Mutating a nanobody against a probable molybdenum cofactor guanylyltransferase

The target is a probable molybdenum cofactor guanylyltransferase from Bacillales, and the sequence used here may be a single domain of it. The site is a patch of helices and adjoining loops that mixes hydrophobic side chains with acidic and other polar ones. The binder is a nanobody of 120 residues.

Target sequence: MNATAIILAGGKSSRMGTNKALLPMDGKPNIELIKDQLTPFFSDIIVVTNDFEAYEFLKVPMVKDEYVGKGPLAGIHTGLKNSNTETNFFVACDMPFVSGELAQYLVSLCENYDAVVPNINGTLHPLFSVFKKETLPKIEQCLQAERLRIRDFLNEVAVLFVHENDIDPVLVGNIEKVFYNMNYPVDYEKARNWLKQ

Starting nanobody: QVQLVESGGGLVQAGGSLRLSCAASGSIGLSPGMGWYRQAPGKQREVVATSSYSGSTYYADSVKGRFTISRDNDKNTVDLQMNNLKPEDTADYYCRAVILTRSGIFERYWGQGTQVTVSS

Predicted complex (target, then binder):
Amino acid sequence: MNATAIILAGGKSSRMGTNKALLPMDGKPNIELIKDQLTPFFSDIIVVTNDFEAYEFLKVPMVKDEYVGKGPLAGIHTGLKNSNTETNFFVACDMPFVSGELAQYLVSLCENYDAVVPNINGTLHPLFSVFKKETLPKIEQCLQAERLRIRDFLNEVAVLFVHENDIDPVLVGNIEKVFYNMNYPVDYEKARNWLKQ
Amino acid sequence: QVQLVESGGGLVQAGGSLRLSCAASGSIGLSPGMGWYRQAPGKQREVVATSSYSGSTYYADSVKGRFTISRDNDKNTVDLQMNNLKPEDTADYYCRAVILTRSGIFERYWGQGTQVTVSS
């Protein structure tokens, strides 16, 4: 299936004290590492950001939120609205070890569902997930009604949940690493230690 | 049809080395993931090492530092260099691959296995 990868870079990194997307990872900005992991599997990559100058170096299309200040659901809305494909993969920039292989696998599972969402060790990862463009009207209803929680949106659509045992180890290897989130400076140091291994 | 063909198994003394090789053939677009599993008698099949298309690798703790996985994306091969072998490495070794076909379908394959026996 033809799909777009959408990188969500719209949030403030207040808990980190600096822009998480631009932290150095393996000799390049984190968001560039994420883009490079997705490039072999996605011909179309879009960045959702409110700061086009910060990410111009990526040389990919950039779009900004229509629903300003309404959290990650607003980012998903803007990504879907500006995508030219029915099926779309989303990843937040706080997940530095995204697997493009897994991302494309999740896309392949979305034929008969509105969304594909990982549930790894009891934790949902809606910002490492696949959404169909046809869900856009339901997202707009949520945003207009100030129902900003992604779980509320997920309750209104047909979701395939993918658990850790549904994922072939040869596809991801270390699943803890792939789903790692950087929220605090200590998380960045752990991420850097994984890069050295 | 896609086939995985393993080679390189055999009998070796403890401390020795072996190199396993696996080649995927058939109608292949690319292989997002390839790797090696093993199954000792009476035990469940376990992952040994994996290699993604993008070059990410994983090693089970029991083999880390002794085994090295490498792959050739152009030839769709994955090799496992096994050094400093121990009797507990004795098992049937299986190649595993996830293949993305030219039609865009993800398919999963096992090789038939190759026996590795490490004598003390």

Residues are numbered sequentially along each chain, without an antibody numbering scheme. All structures and effects described here come from computation, and none has been measured in an experiment.

At the start, the nanobody's CDR1 loop meets the target's Phe41, Glu101 and Leu171. CDR2 gathers around Glu101 and also reaches Pro40, Phe41, Val170, Gly173 and Asn174. CDR3 lies against Asp168, Val170 and Leu171, and along the helix bearing Gln104, Tyr105 and Ser108. Each round mutates the running best and is compared with it. Mutations always refer to the nanobody.

1. The mutations G33E and V98P are made together. Gly33, in CDR1, only grazes the target's Val170, while Val98, in CDR3, rests against Asp168, Val170 and Leu171. The variant is expected to be a much weaker binder and is set aside. It has no reliably predicted pose, so its contacts cannot be read. Glutamate may be too large and charged for a spot beside Val170, and proline may distort the base of CDR3, but either could be responsible.

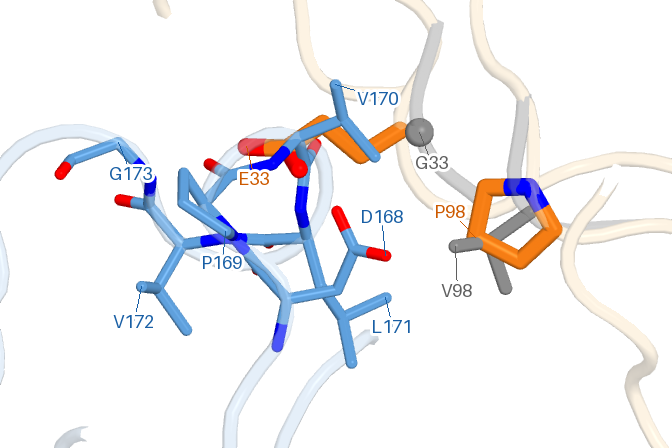
G33E and V98P laid onto the starting pose near target residues Asp168 to Gly173, with old side chains gray, new ones orange and target residues blue. The close-ups each come from a single predicted structure, whose polar contacts are dashed; only those that persist from model to model count as bonds in the text.

2. L30R and G33K place positive charges in CDR1, where Leu30 leans on the target's Phe41 and Gly33 skims Val170. The pair is computed to be strongly unfavorable, and the starting design remains the running best. The variant cannot be placed on the target with confidence. Charges of both signs at position 33 have now accompanied a large loss, which would fit a shortage of room there, although each came with a second mutation.

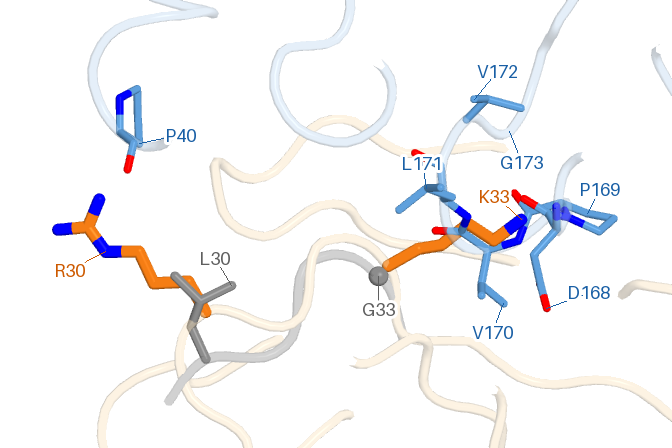
L30R and G33K laid onto the starting pose, with the target's Pro40 and Asp168 to Gly173.

3. S52T adds a methyl group to a CDR2 serine that hydrogen bonds to the target's Glu101. The change is computed to be favorable, and this variant becomes the running best. Thr52 retains the hydrogen bond and also fits against Glu101. The likely benefit is that threonine fills a little more space without giving up the hydroxyl.

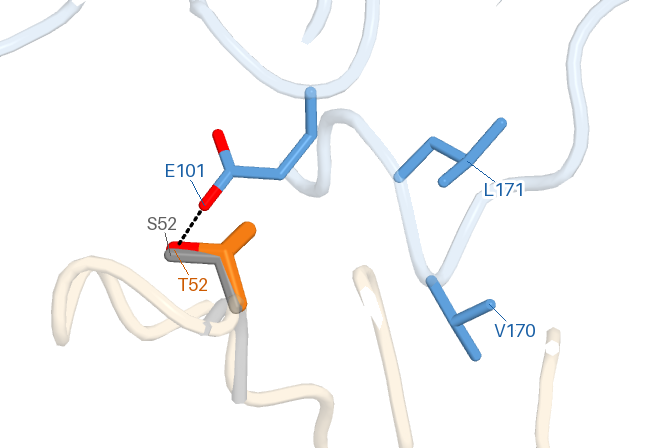
S52T beside the target's Glu101, Val170 and Leu171.

4. T52R and S54H alter two CDR2 residues that engage the target's Glu101: Thr52 by a hydrogen bond and packing, and Ser54 by side-chain and backbone hydrogen bonds. The computed effect is about neutral, so neither is kept. Arg52 forms a salt bridge with Glu101, hydrogen bonds to Gln37 and Ser99, and reaches Leu171 and Val172. His54 bonds to Gln37 and the backbone of Asp36, but now bonds to Glu101 only through its own backbone. The nanobody's Pro32 also loses Leu171. These losses, and the cost of burying large polar groups, may cancel the gains.

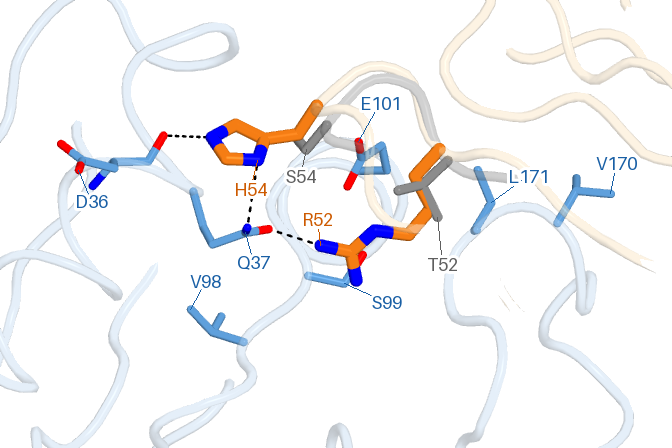
T52R and S54H among target residues including Asp36, Gln37, Ser99, Glu101 and Leu171.

5. Next come G35P and F106T. Gly35 has only a glancing contact with the target's Val170, whereas Phe106, in CDR3, covers Gln104, Tyr105, Ser108 and Leu171. A much weaker binder is expected, and both mutations are dropped. No dependable pose emerges. Threonine probably cannot cover the helix as an aromatic ring does, and proline could disrupt the strand following CDR1, so the cause is unresolved.

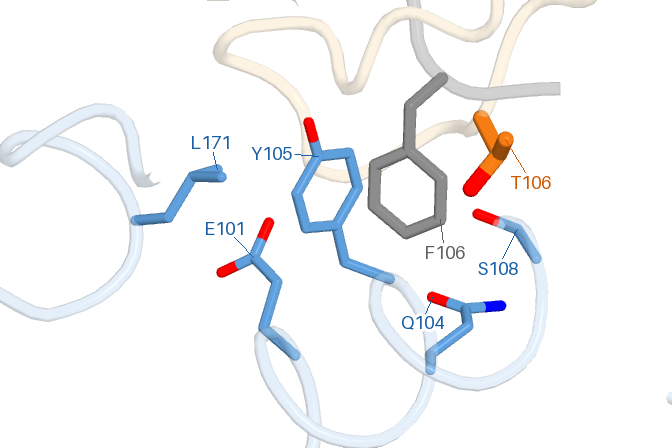
F106T facing the target's Glu101, Gln104, Tyr105, Ser108 and Leu171.

6. I105Y changes a CDR3 isoleucine that has no consistent contact with the target. Predicted binding is essentially unchanged, and the running best stands. Tyr105 of the nanobody hydrogen bonds to the target's Glu111, while Thr52 gains contact with Leu171 and loses its bond to Glu101. A hydrogen bond at the edge of an interface competes with water, which may be why it adds so little.

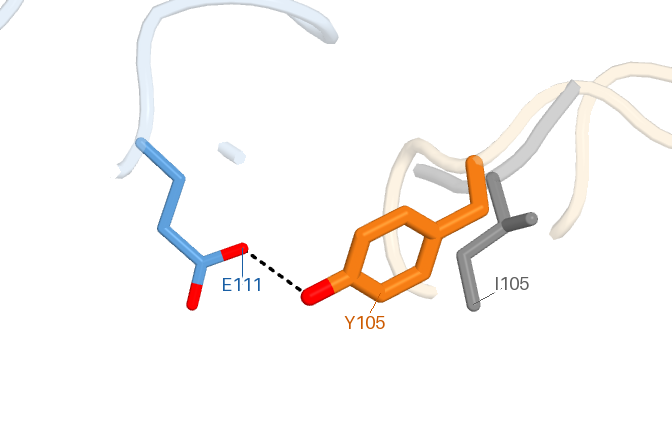
I105Y near the target's Glu111.

7. P32K is paired with G104T. Pro32, in CDR1, sits against the target's Glu101 and Leu171, and Gly104, in CDR3, just brushes Met1 and Ser108. Together they are computed to be roughly neutral and are not carried forward. Lys32 trades the proline's contacts for a hydrogen bond to the target's Gln104, and Thr104 settles against Met1. Meanwhile the nanobody's Leu30 loses Phe41, Tyr53 loses Pro40, and Thr52 stops pressing on Glu101. New contacts seem to be paid for with old ones.

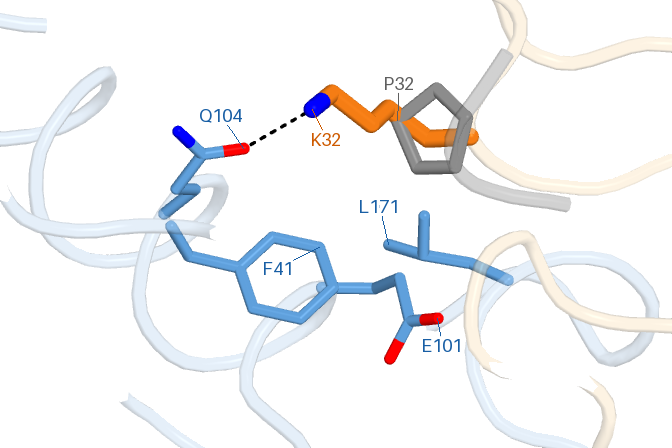
P32K with the target's Phe41, Glu101, Gln104 and Leu171.

8. S54T and V98I each add one carbon. Ser54 hydrogen bonds to the target's Glu101 through side chain and backbone, and Val98 contacts Asp168, Val170 and Leu171. This variant is expected to be a stronger binder and takes over as the running best. Thr54 preserves the bonds to Glu101, nestles against it and gains a hydrogen bond to Gln37. Ile98 keeps the valine's partners, though the nanobody's Pro32 loses Leu171. A snugger fit with the same chemistry is a plausible reason, but neither mutation can be credited alone.

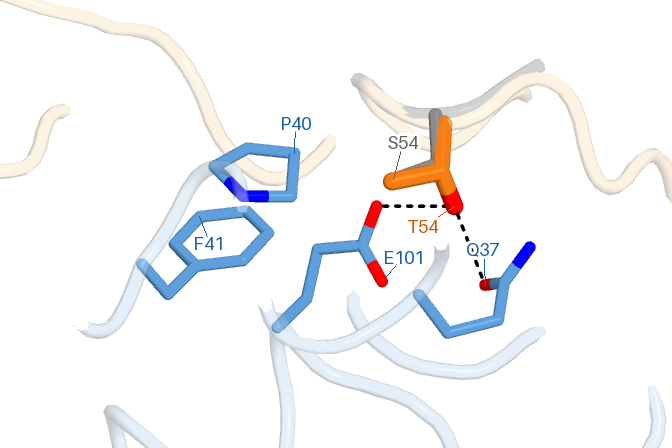
S54T with the target's Gln37, Pro40, Phe41 and Glu101.

9. L30M replaces the CDR1 leucine lying against the target's Phe41. Computed binding stays about level, so leucine remains for the next round. Met30 meets the same ring, suggesting that either hydrophobic side chain can serve here.

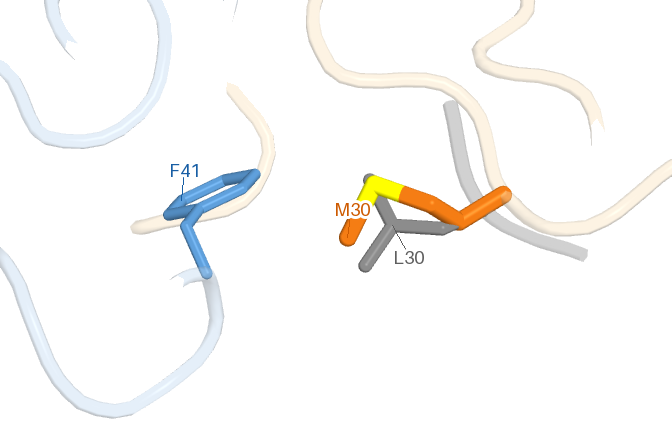
L30M next to the target's Phe41.

10. T54S is combined with G104M. Thr54 hydrogen bonds to the target's Gln37 and Glu101 and lies snugly against the latter, while Gly104 is at the fringe of Met1 and Ser108. The combination is computed to be unfavorable and is discarded. Ser54 keeps the hydrogen bonds but loses the packing. Met104 reaches the target's Met1 and Gln104, and the nanobody's Tyr58 loses Asn174. Read alongside round 8, this hints that the methyl group at position 54 helps, although the methionine could also be costly.

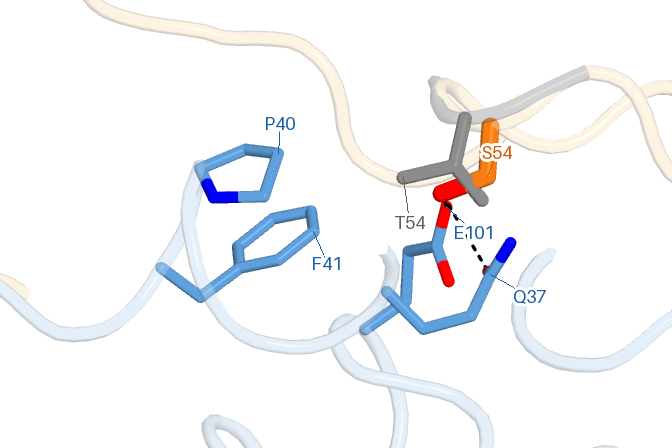
T54S with the target's Gln37, Pro40, Phe41 and Glu101.

11. M34T and L100R change residues with only marginal target contacts: Met34, in CDR1, with Val170, and Leu100, in CDR3, with Phe41 and Gln104. The result is expected to be a far weaker binder, leaving the running best in place. Its pose is too uncertain to interpret, and the old contacts do not explain so large a loss. The residue corresponding to Met34 usually points into a nanobody's core, so threonine may unsettle CDR1, or arginine may fit poorly near Phe41.

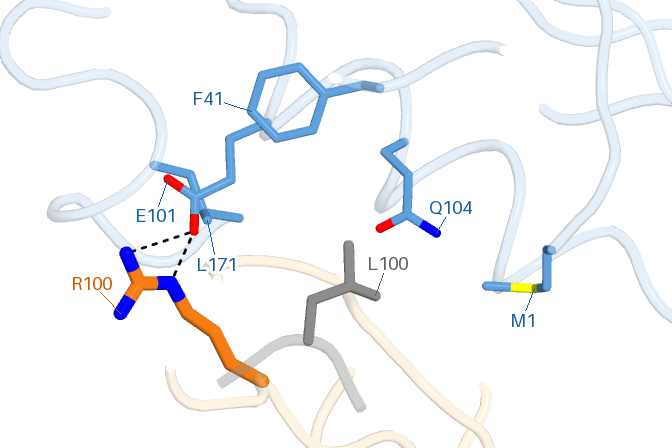
L100R with the target's Met1, Phe41, Glu101, Gln104 and Leu171.

12. I105Y is tried on the running best that now carries Thr54 and Ile98, where Ile105 still has no regular partner on the target. The mutation is computed to be about neutral and is not adopted. This time the tyrosine only grazes the target's Glu111, and the neighboring Phe106 picks up Leu171. The bond seen in round 6 thus appears neither dependable nor important.

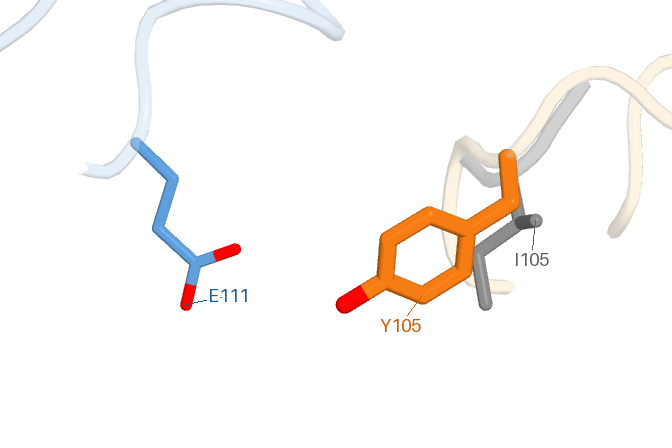
I105Y and the target's Glu111.

13. L30M is made together with Y58D. Leu30 contacts the target's Phe41, and Tyr58, in CDR2, lies over Gly173 and Asn174. The variant is expected to be a stronger binder, and both mutations enter the running best. Met30 and Asp58 have the same partners as the residues they replace, so the contacts do not explain the gain. Because L30M alone made no clear difference on this same background in round 9, Y58D is the likelier source, though the two may cooperate. Perhaps a short polar side chain suits this loop better than a bulky ring.

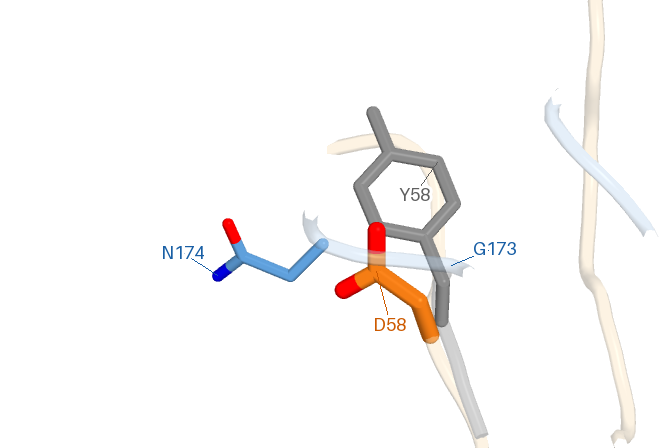
Y58D beside the target's Gly173 and Asn174.

14. R96N shortens and neutralizes an arginine at the base of CDR3 that forms a salt bridge with the target's Asp168 and rests on Val170. It is computed to be unfavorable, so arginine stays. Asn96 still touches Val170, but the salt bridge is gone, as is the hydrogen bond from the nanobody's Arg108 to the target's Tyr105. New contacts from its Tyr37 to Val170 and Phe106 to Leu171 do not compensate. The long, positive side chain probably matters because it can reach and pair with Asp168.

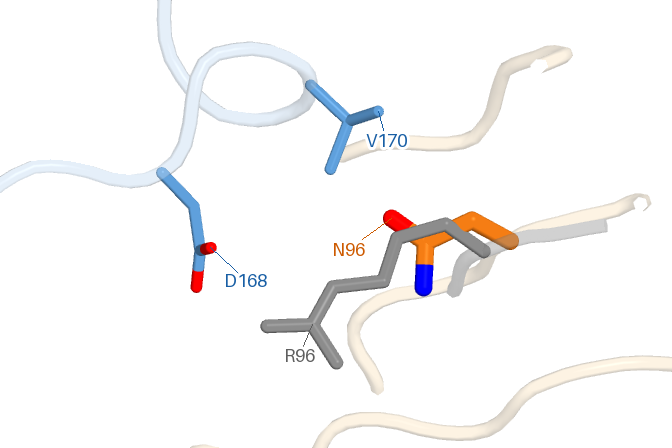
R96N with the target's Asp168 and Val170.

15. S103R changes a CDR3 serine that is only faintly in contact with the target's Met1. No real change in binding is expected, and serine is retained. Arg103 finds no lasting partner and probably points into solvent.

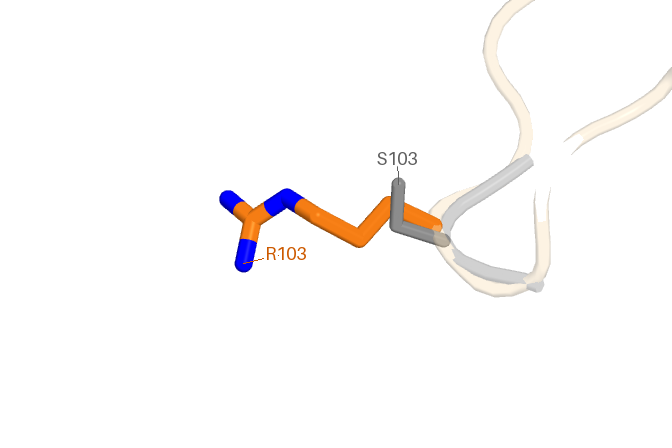
S103R, with no target residue close enough to be drawn.

The best design overall is the one from round 13, carrying L30M, S52T, S54T, Y58D and V98I. It is expected to be a much stronger binder than the starting nanobody, and its interface is predicted with confidence.

Final nanobody: QVQLVESGGGLVQAGGSLRLSCAASGSIGMSPGMGWYRQAPGKQREVVATSTYTGSTDYADSVKGRFTISRDNDKNTVDLQMNNLKPEDTADYYCRAIILTRSGIFERYWGQGTQVTVSS

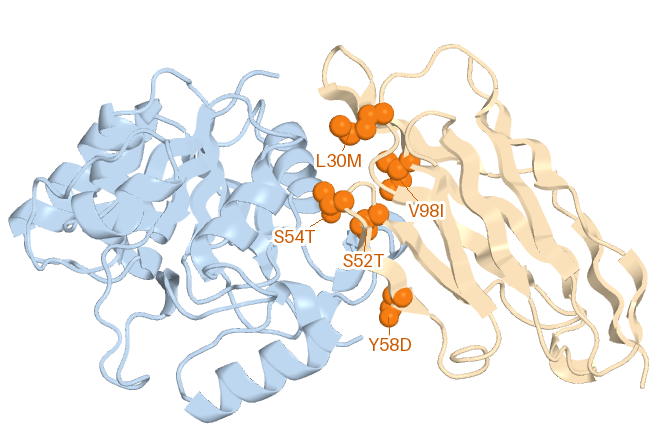
The final complex, with the target pale blue, the nanobody pale orange and the side chains that differ from the start as orange spheres.

The predictions favor a binder that fits closely around the target's Glu101 and pairs a positive charge with Asp168. Around Glu101, they favor threonine at position 52 and probably at 54. In the final model Thr52 contributes by packing against Glu101 and Val172, while Thr54 hydrogen bonds to Glu101 and Gln37. Tyr53 adds a backbone bond to Glu101 and covers Pro40 and Phe41. At Asp168, arginine is favored at position 96, and Arg108 joins it in a salt bridge while also bonding to the target's Tyr105.

The rest of the modelled interface is largely packing: leucine or methionine at 30 against Phe41, Pro32 against Glu101, Thr50 against Val170, Ile98 against Val170 and Leu171, and the ring of Phe106 along the Gln104 to Ser108 helix. Aspartate appears preferable to tyrosine at 58, beside Gly173 and Asn174.

The predictions argue against replacing Arg96 with a short neutral residue, and show no gain from larger side chains at 103 or 105. They also suggest caution with charges at 30, 33 or 100, prolines at 35 or 98, and threonine at 34 or 106, although these were tried only in pairs. On this surface, modest changes that preserve existing partners are predicted to do better than reaching for new ones.